Target, HTH arsR-type domain-containing protein from Actinophytocola sp. (possibly one domain of it): MDHDEVAERRFDVSRALDNRVRLAVLCALAAGDVPVADLVERMGGTVPGHLTVLRAAGLVDTGLAGRVRLASLHVVALLRALDAVASVERQPSG
Starting binder, a nanobody: QVQLQESGGGLVQAGGSLRLSCAASERTFSRYSIGWFRQAPGREREFLAQISSDGRSTYYAESVKDRTTISRDNAKNTVYLEMNNLNADDTGIYFCAASYLSFTRDELLYVYWGQGTQVTVSS

A model of the two together, with the target as the first chain:
Amino acid sequence: MDHDEVAERRFDVSRALDNRVRLAVLCALAAGDVPVADLVERMGGTVPGHLTVLRAAGLVDTGLAGRVRLASLHVVALLRALDAVASVERQPSG
Amino acid sequence: QVQLQESGGGLVQAGGSLRLSCAASERTFSRYSIGWFRQAPGREREFLAQISSDGRSTYYAESVKDRTTISRDNAKNTVYLEMNNLNADDTGIYFCAASYLSFTRDELLYVYWGQGTQVTVSS
């Protein structure tokens, strides 16, 4: 894989995570495959556009019968790491 | 699939205390952060408190943190909400919900929701 392609992928992933609805979509998919219609019902009409961004970043795939799923277990690991980092208690300045 | 059930609602006198439970039968319940929300008639649902999956971190809405305690017993797949010094503004339907993420008040990030339990505070 070209080094420039990998570098661009990292930015695509970072941008994809910087959105409330996209993060919610990923969390819902961590629990299992979900039909696009169900995501739209829960999260609104912007979902198809968000799925395009998530798919382009390699975070989700469209499966059989219009179901959406996380692209790999690495995405689950990414969500858990994001949570772990966000949850670190800050130490007082010393 | 996680099915959540709230209990412990009902009629409470002003100045009294509320003790709610959120239970699930799924063993994977311990892998989720659990939040409590409430909804008064005609108002938007509001975040009250969250407890992390291992029970070690808690996060409270500023408006209730001085009188609210959230706790969990993962051996019993149950999360508890205790709120003291109730007033009429505490009347509403109380919901528990599960999320993959800690420290979030954003209801969109909660994947599973209970059906809610009514709490009514009489003056």

Residues are numbered sequentially along each chain shown, not by an antibody scheme. The site on the target is mostly helical. It offers small and greasy residues such as Leu23, Ala24, Cys27, Ala28 and Leu79, with positive charge at Arg20, Arg42 and Arg80 and negative charge at Asp83. The starting nanobody meets it through its third loop, CDR3: Leu101, Leu108 and Leu109 pack on the surface, Asp106 forms a salt bridge with the target's Arg20, and Ser102 hydrogen-bonds to the target's Asp83. Both the structures and the effects on binding described here come from computation; no experiment has tested them.

The starting nanobody is the first baseline. What happens when CDR3 takes tryptophan in place of Asp106 and histidine in place of Leu108? Predicted affinity falls, and the baseline stays. Asp106 had paired with the target's Arg20, while Leu108 packed on Arg20 and Met43. Neither new side chain can be placed with confidence. Tryptophan has no negative charge to offer Arg20, which may be part of the loss, but the two substitutions are not separated.

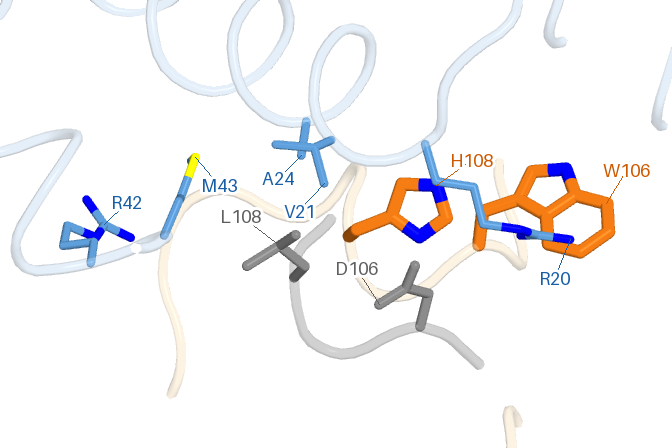
Tryptophan in place of Asp106 and histidine in place of Leu108, with old side chains gray, new ones orange and target residues blue, including Arg20 and Met43. Throughout, dashed lines are the polar contacts of just the one model drawn; only those that persist from model to model count as bonds in the text.

How does the same baseline respond to isoleucine in place of Phe103 and glutamine in place of Leu108, both in CDR3? The result is a poorer predicted binder, so neither substitution is kept. Phe103 had no steady contact to lose, whereas Leu108 packed on the target's Arg20 and Met43. The model settles on no reliable position for either replacement. A likely reason is that polar glutamine suits a packing spot less well than leucine, though isoleucine's share remains unknown.

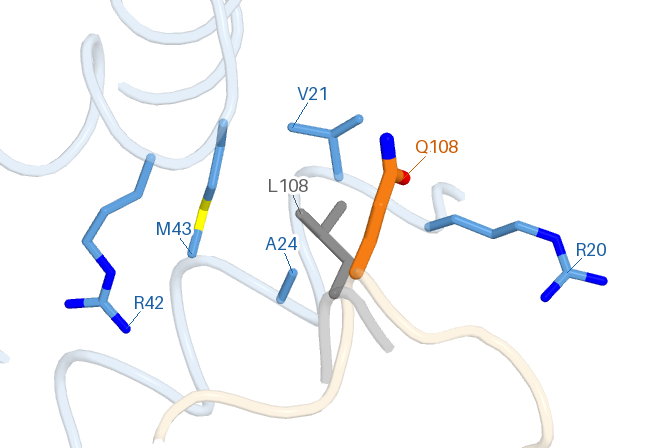
Glutamine in place of Leu108, near the target's Arg20, Val21, Ala24, Arg42 and Met43.

Next, asparagine goes in place of Ser102 and proline in place of Leu109, again in CDR3. Does the interface tolerate them? Predicted affinity falls, and the baseline is unchanged. Ser102 had hydrogen-bonded to the target's Asp83 through both backbone and side chain, and Leu109 had packed on Leu23 and Ala24. Confidence in the placement of both new residues is lacking. Proline's rigid ring may disturb the loop, but asparagine could equally contribute.

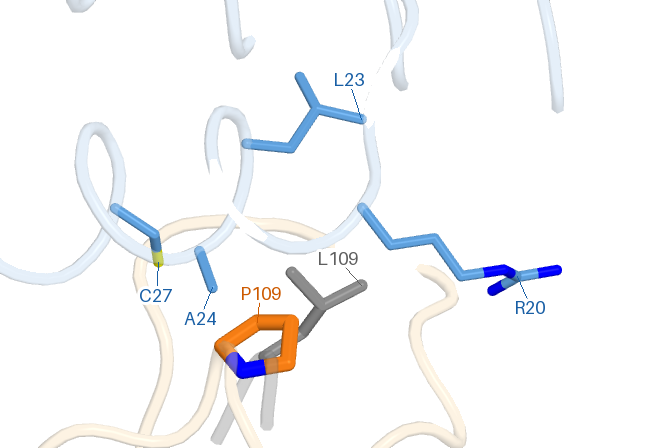
Proline in place of Leu109, near the target's Arg20, Leu23, Ala24 and Cys27.

What does a single substitution do near the end of CDR3, with tyrosine in place of Val111? Predicted affinity rises by a large margin, and Tyr111 joins the baseline. Valine only grazed the target; tyrosine packs on Ala28, Leu39, Arg42 and Met43, and its backbone hydrogen-bonds to Arg42. Nearby, the binder's Tyr100 gains packing on Cys27 and Leu79 and a hydrogen bond to Arg80. The larger aromatic side chain probably fills space that valine left open.

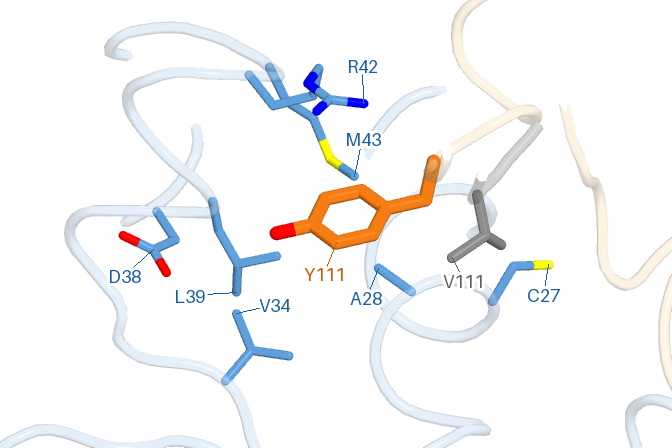
Tyrosine in place of Val111, near the target's Cys27, Ala28, Val34, Asp38, Leu39, Arg42 and Met43.

With Tyr111 in place, what follows from phenylalanine in place of Tyr32 in CDR1 and proline in place of Leu101 in CDR3? This is a poorer predicted binder, and the baseline stands. Phe32 does pack on the target's Ala31, which Tyr32 had only brushed. Position 101, however, moves from Leu23, Cys27 and Asp83 to Val76, Leu79 and Arg80, and Tyr100 loses its packing on Cys27, Leu79 and Arg80. Proline's rigidity may help explain the shift, although the pair was tried only together.

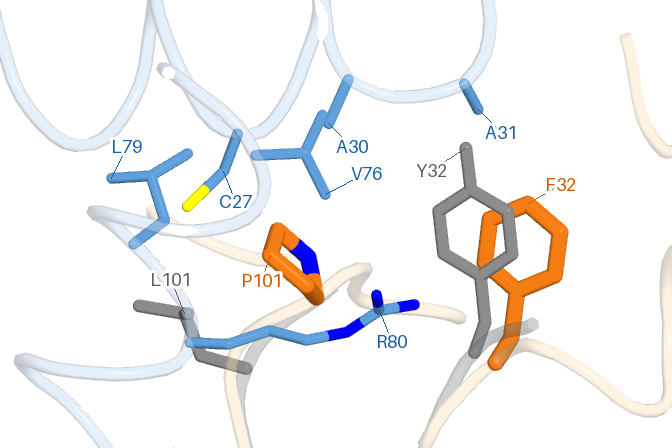
Proline in place of Leu101 and phenylalanine in place of Tyr32, with the old binder laid onto the new pose, near the target's Cys27, Ala31, Leu79 and Arg80.

Is the hydroxyl-bearing ring at position 100 of CDR3 needed? The step puts leucine in place of Tyr100. Predicted affinity holds about level, so the baseline keeps its tyrosine. Tyr100 packed on Cys27, Ala30, Val76, Leu79 and Arg80 and hydrogen-bonded to Arg80; Leu100 packs only on Ala30. Meanwhile the binder's Tyr111 picks up Val34 and Tyr112 picks up Ala31. Those gains may offset the losses.

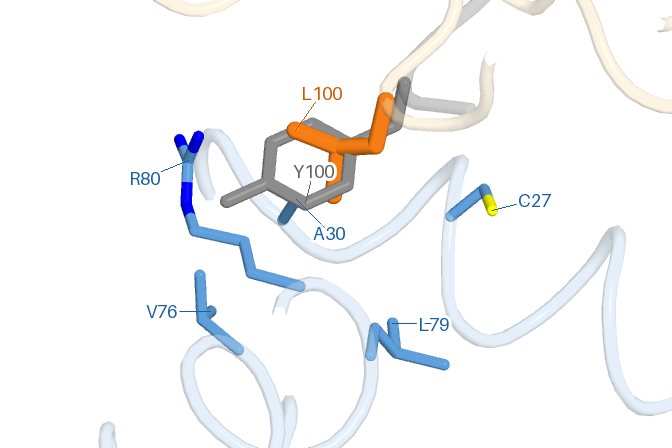
Leucine in place of Tyr100, near the target's Cys27, Ala30, Val76, Leu79 and Arg80.

And if the substitutions are asparagine in place of Tyr100 and aspartate in place of Leu108, both in CDR3? Predicted affinity drops steeply, and both are discarded. Tyr100 had its broad contacts around Cys27 and Arg80, and Leu108 now packed on the target's Arg20, Val21, Ala24 and Met43. Neither replacement has a dependable modeled position. Two small polar side chains are probably a poor substitute for that greasy packing, but the result does not divide the blame.

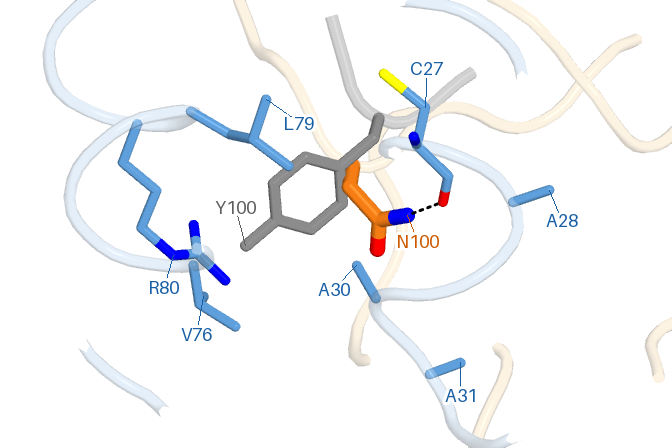
Asparagine in place of Tyr100, near the target's Cys27, Ala30, Val76, Leu79 and Arg80.

Can subtler changes in CDR3 pass, with valine in place of Leu101 and isoleucine in place of Leu109? The pair makes a poorer predicted binder, leaving the baseline as it was. Val101 keeps Cys27 and Asp83 but loses Leu23, as might be expected of a shorter side chain. Ile109 still packs on Leu23 and Ala24. The binder's Ser102 also loses a hydrogen bond to the target's Ser87. Which substitution matters more is unresolved.

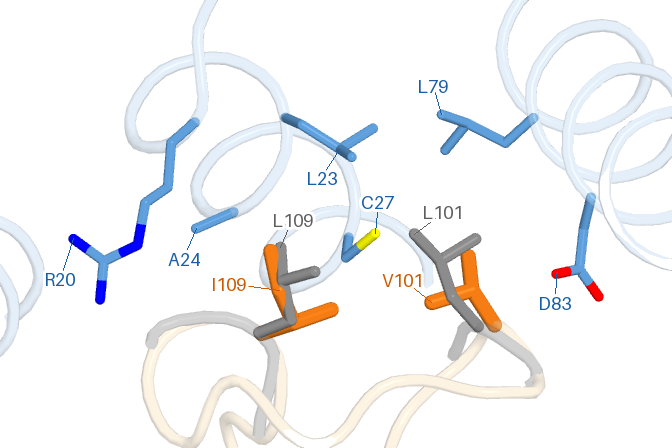
Isoleucine in place of Leu109 and valine in place of Leu101, near the target's Leu23, Ala24, Cys27 and Asp83.

What if the binder takes tryptophan in place of Ser53, in CDR2, together with phenylalanine in place of Tyr100 in CDR3? Predicted affinity rises, and both substitutions enter the baseline. Ser53 made no steady contact, while Trp53 packs on the target's Arg80. Phe100 keeps packing on Cys27, Ala30, Leu79 and Arg80, and its backbone now hydrogen-bonds to Arg80. Tyr32 also gains a hydrogen bond to the backbone of Ala31. Extra aromatic surface against Arg80 is a plausible reason, but the gain belongs to the pair.

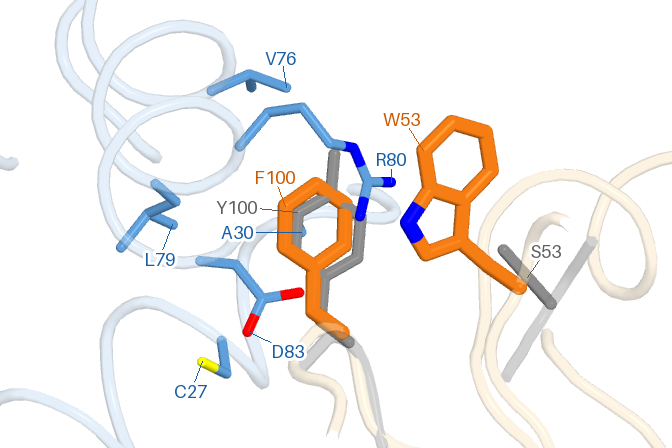
Phenylalanine in place of Tyr100 and tryptophan in place of Ser53, near the target's Cys27, Leu79 and Arg80.

Now tryptophan goes in place of Arg31 in CDR1 and valine in place of Tyr111 in CDR3. How does the updated baseline take it? Predicted affinity falls sharply, and neither is carried forward. Position 31 keeps its backbone hydrogen bond to the target's Arg80. Tyr111 had packed on Ala28, Val34, Leu39, Arg42 and Met43, whereas Val111 reaches only Ala28. The loss of aromatic bulk is the likelier cause, though the substitutions came together.

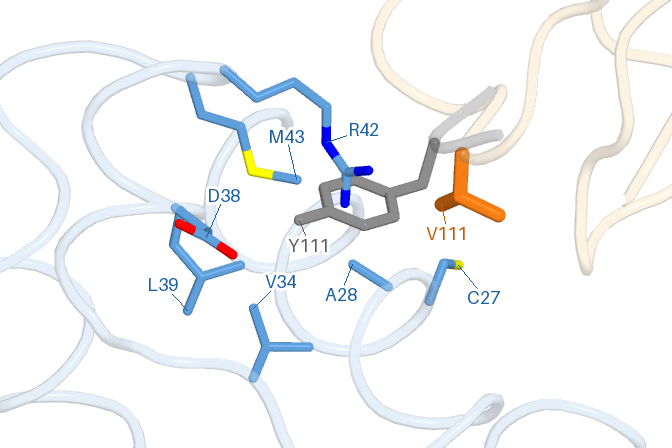
Valine in place of Tyr111, near the target's Ala28, Val34, Leu39, Arg42 and Met43.

What is the effect of valine in place of Leu108 and aspartate in place of Tyr110, two CDR3 positions? The outcome is a far poorer predicted binder, and the baseline remains. Leu108 had packed on Arg20, Val21, Ala24 and Met43; Tyr110 barely met Arg42. Both new side chains lack a trustworthy placement. Valine is still greasy but smaller, so it may fill the spot less well; aspartate's effect cannot be told apart.

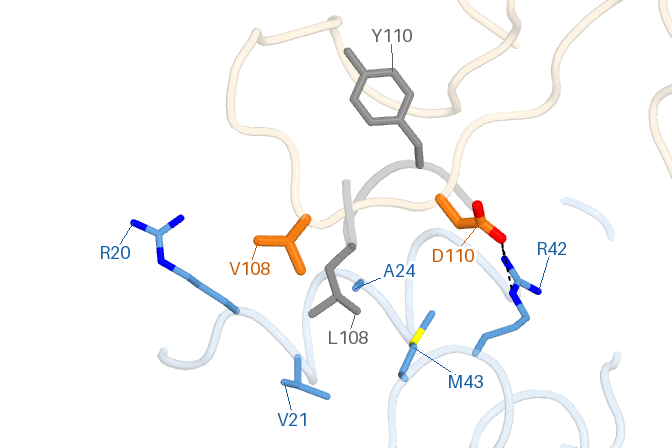
Valine in place of Leu108 and aspartate in place of Tyr110, near the target's Arg20, Val21, Ala24, Arg42 and Met43.

Does it matter if isoleucine stands in place of Glu107, also in CDR3? Predicted affinity is about the same, and the baseline keeps glutamate. Neither side chain makes a steady contact with the target. That absence probably explains why so large a change in character, from charged to greasy, has so little effect.

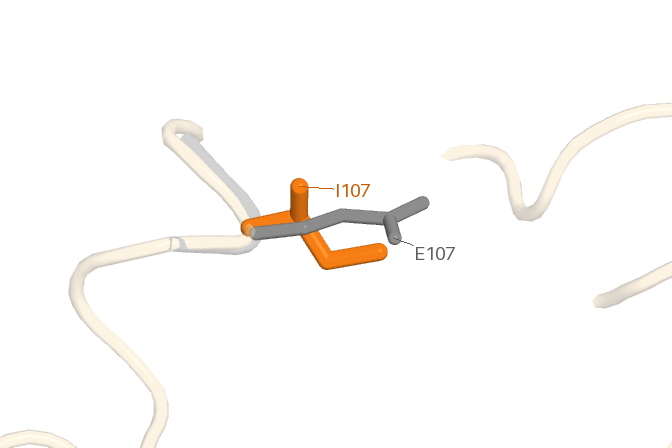
Isoleucine in place of Glu107, with no target residue close enough to be drawn.

Consider glutamine in place of Phe103 and phenylalanine in place of Leu109, both in CDR3. Which way does the design move? It becomes a better predicted binder, and both substitutions join the baseline. Gln103 gives up most of Phe103's packing on the target's Ser87. Phe109 retains Leu23 and Ala24 and adds Arg20. Its larger aromatic surface may account for the rise, but glutamine's part was not tested separately.

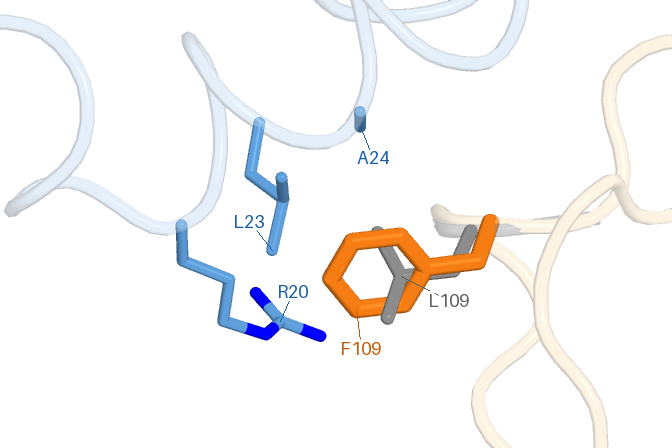
Phenylalanine in place of Leu109, near the target's Arg20, Leu23 and Ala24.

Could a negative charge near Arg20 serve position 108 of CDR3? This step tries glutamate alone, in place of Leu108. Predicted affinity falls heavily, and leucine stays. Glu108 does form a salt bridge with the target's Arg20, but the packing on Val21, Ala24 and Met43 is gone. Apparently one charge pair does not repay the loss of greasy contact here.

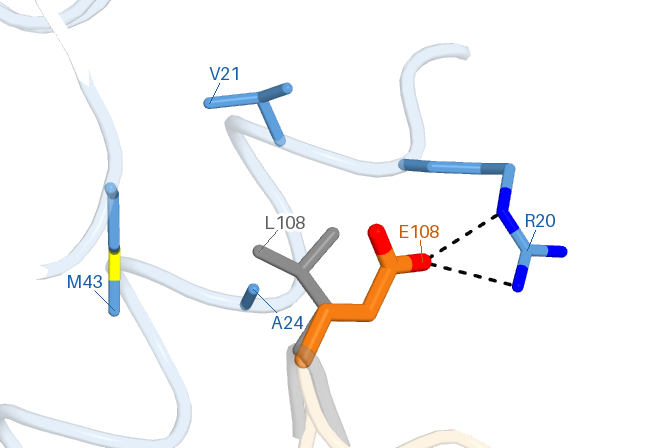
Glutamate in place of Leu108, near the target's Arg20, Val21, Ala24 and Met43.

What do proline in place of Leu108 and histidine in place of Phe109 do to this neighboring CDR3 pair? They give a much poorer predicted binder, so the baseline is untouched. Leu108 and Phe109 together covered Arg20, Val21, Leu23, Ala24 and Met43, and neither successor is confidently positioned. Replacing two greasy side chains at once, one with rigid proline and one with more polar histidine, plausibly weakens the packing, with no way to apportion the loss.

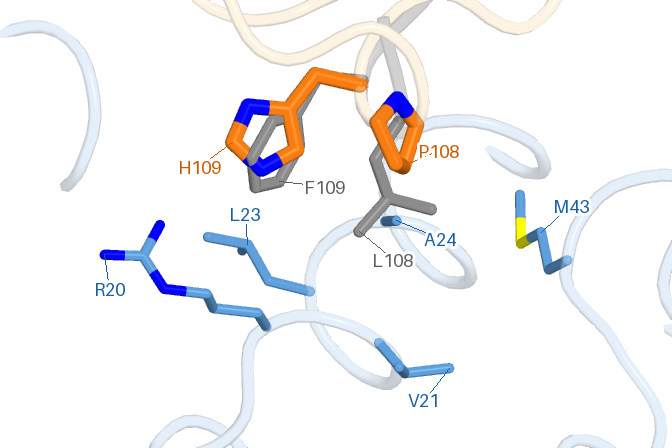
Proline in place of Leu108 and histidine in place of Phe109, near the target's Arg20, Val21, Leu23, Ala24 and Met43.

At position 106 of CDR3, does length matter when charge is preserved, with glutamate in place of Asp106? Predicted affinity barely moves, and aspartate is retained. Both side chains form a salt bridge with the target's Arg20. Their shared negative charge is the likely reason they are interchangeable in the model.

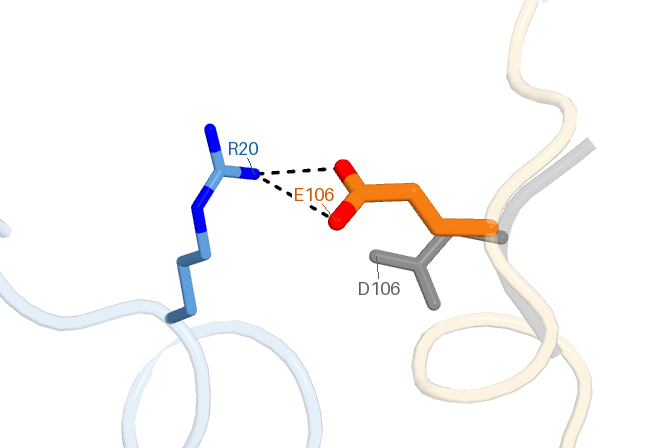
Glutamate in place of Asp106, near the target's Arg20.

How does CDR3 fare with aspartate in place of Phe109 and glutamate in place of Tyr111? Predicted affinity collapses, and neither is adopted. Phe109 had packed on Arg20, Leu23 and Ala24; Tyr111 had packed from Ala28 to Met43, with a backbone hydrogen bond to Arg42. The model holds neither acid in a firm position. Charged side chains probably fit poorly where aromatic rings had packed, but the pair leaves their individual costs open.

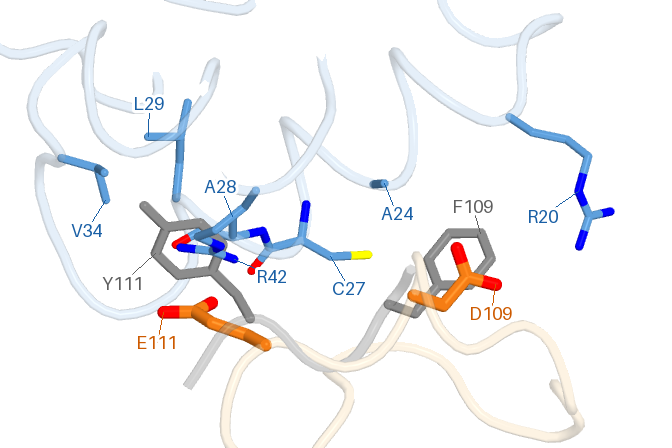
Glutamate in place of Tyr111 and aspartate in place of Phe109, near the target's Arg20, Ala24, Ala28, Val34 and Arg42.

What changes when glutamine goes in place of Tyr32 in CDR1 and phenylalanine in place of Tyr112 in CDR3? Predicted affinity stays essentially level, and the baseline keeps both tyrosines. Gln32 loses the hydrogen bond to Ala31's backbone and the packing on Ala31. Phe112, lacking a hydroxyl, loses the hydrogen bond to Ala28's backbone but packs on Ala31. That new contact may compensate in part.

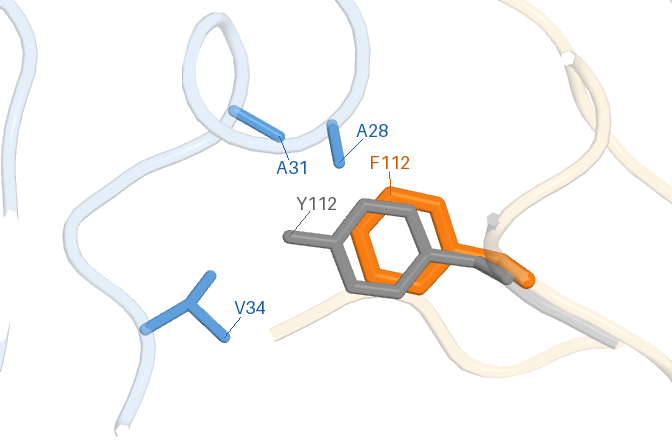
Phenylalanine in place of Tyr112, near the target's Ala28, Ala31 and Val34.

The best design is therefore the baseline carrying Trp53, Phe100, Gln103, Phe109 and Tyr111, a far better predicted binder than the starting nanobody.
Final binder: QVQLQESGGGLVQAGGSLRLSCAASERTFSRYSIGWFRQAPGREREFLAQISWDGRSTYYAESVKDRTTISRDNAKNTVYLEMNNLNADDTGIYFCAASFLSQTRDELFYYYWGQGTQVTVSS

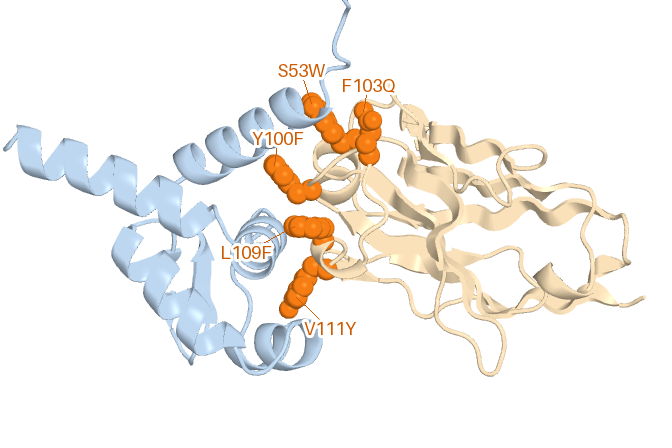
The whole final complex, with the target pale blue, the binder pale orange and the side chains that differ from the start shown as orange spheres.

What does this target want from a binder? The predictions favor a greasy, well-filled CDR3. Position 111 has the clearest support: tyrosine, tested alone, brings a large gain across Ala28, Leu39, Arg42 and Met43, and both later replacements, valine and glutamate, accompany steep losses. Position 108 favors leucine over every alternative tried; glutamate alone shows that a salt bridge to Arg20 is not enough there. Phenylalanine looks best at 109, though all its evidence comes from pairs.

At 106, a negative charge facing Arg20 is favored, and aspartate or glutamate will do. Position 100 accepts tyrosine, leucine or phenylalanine, while asparagine appears only in a failing pair. Tryptophan at 53 is promising against Arg80, but it was never tested apart from Phe100. Leucine at 101 and serine at 102 are best left alone, on paired evidence only. Position 107 makes no steady contact and seems free to vary. The main things to avoid are acids in the packing spots at 108, 109 and 111, and proline at 101, 108 or 109, where each proline came with a loss, though always alongside another substitution.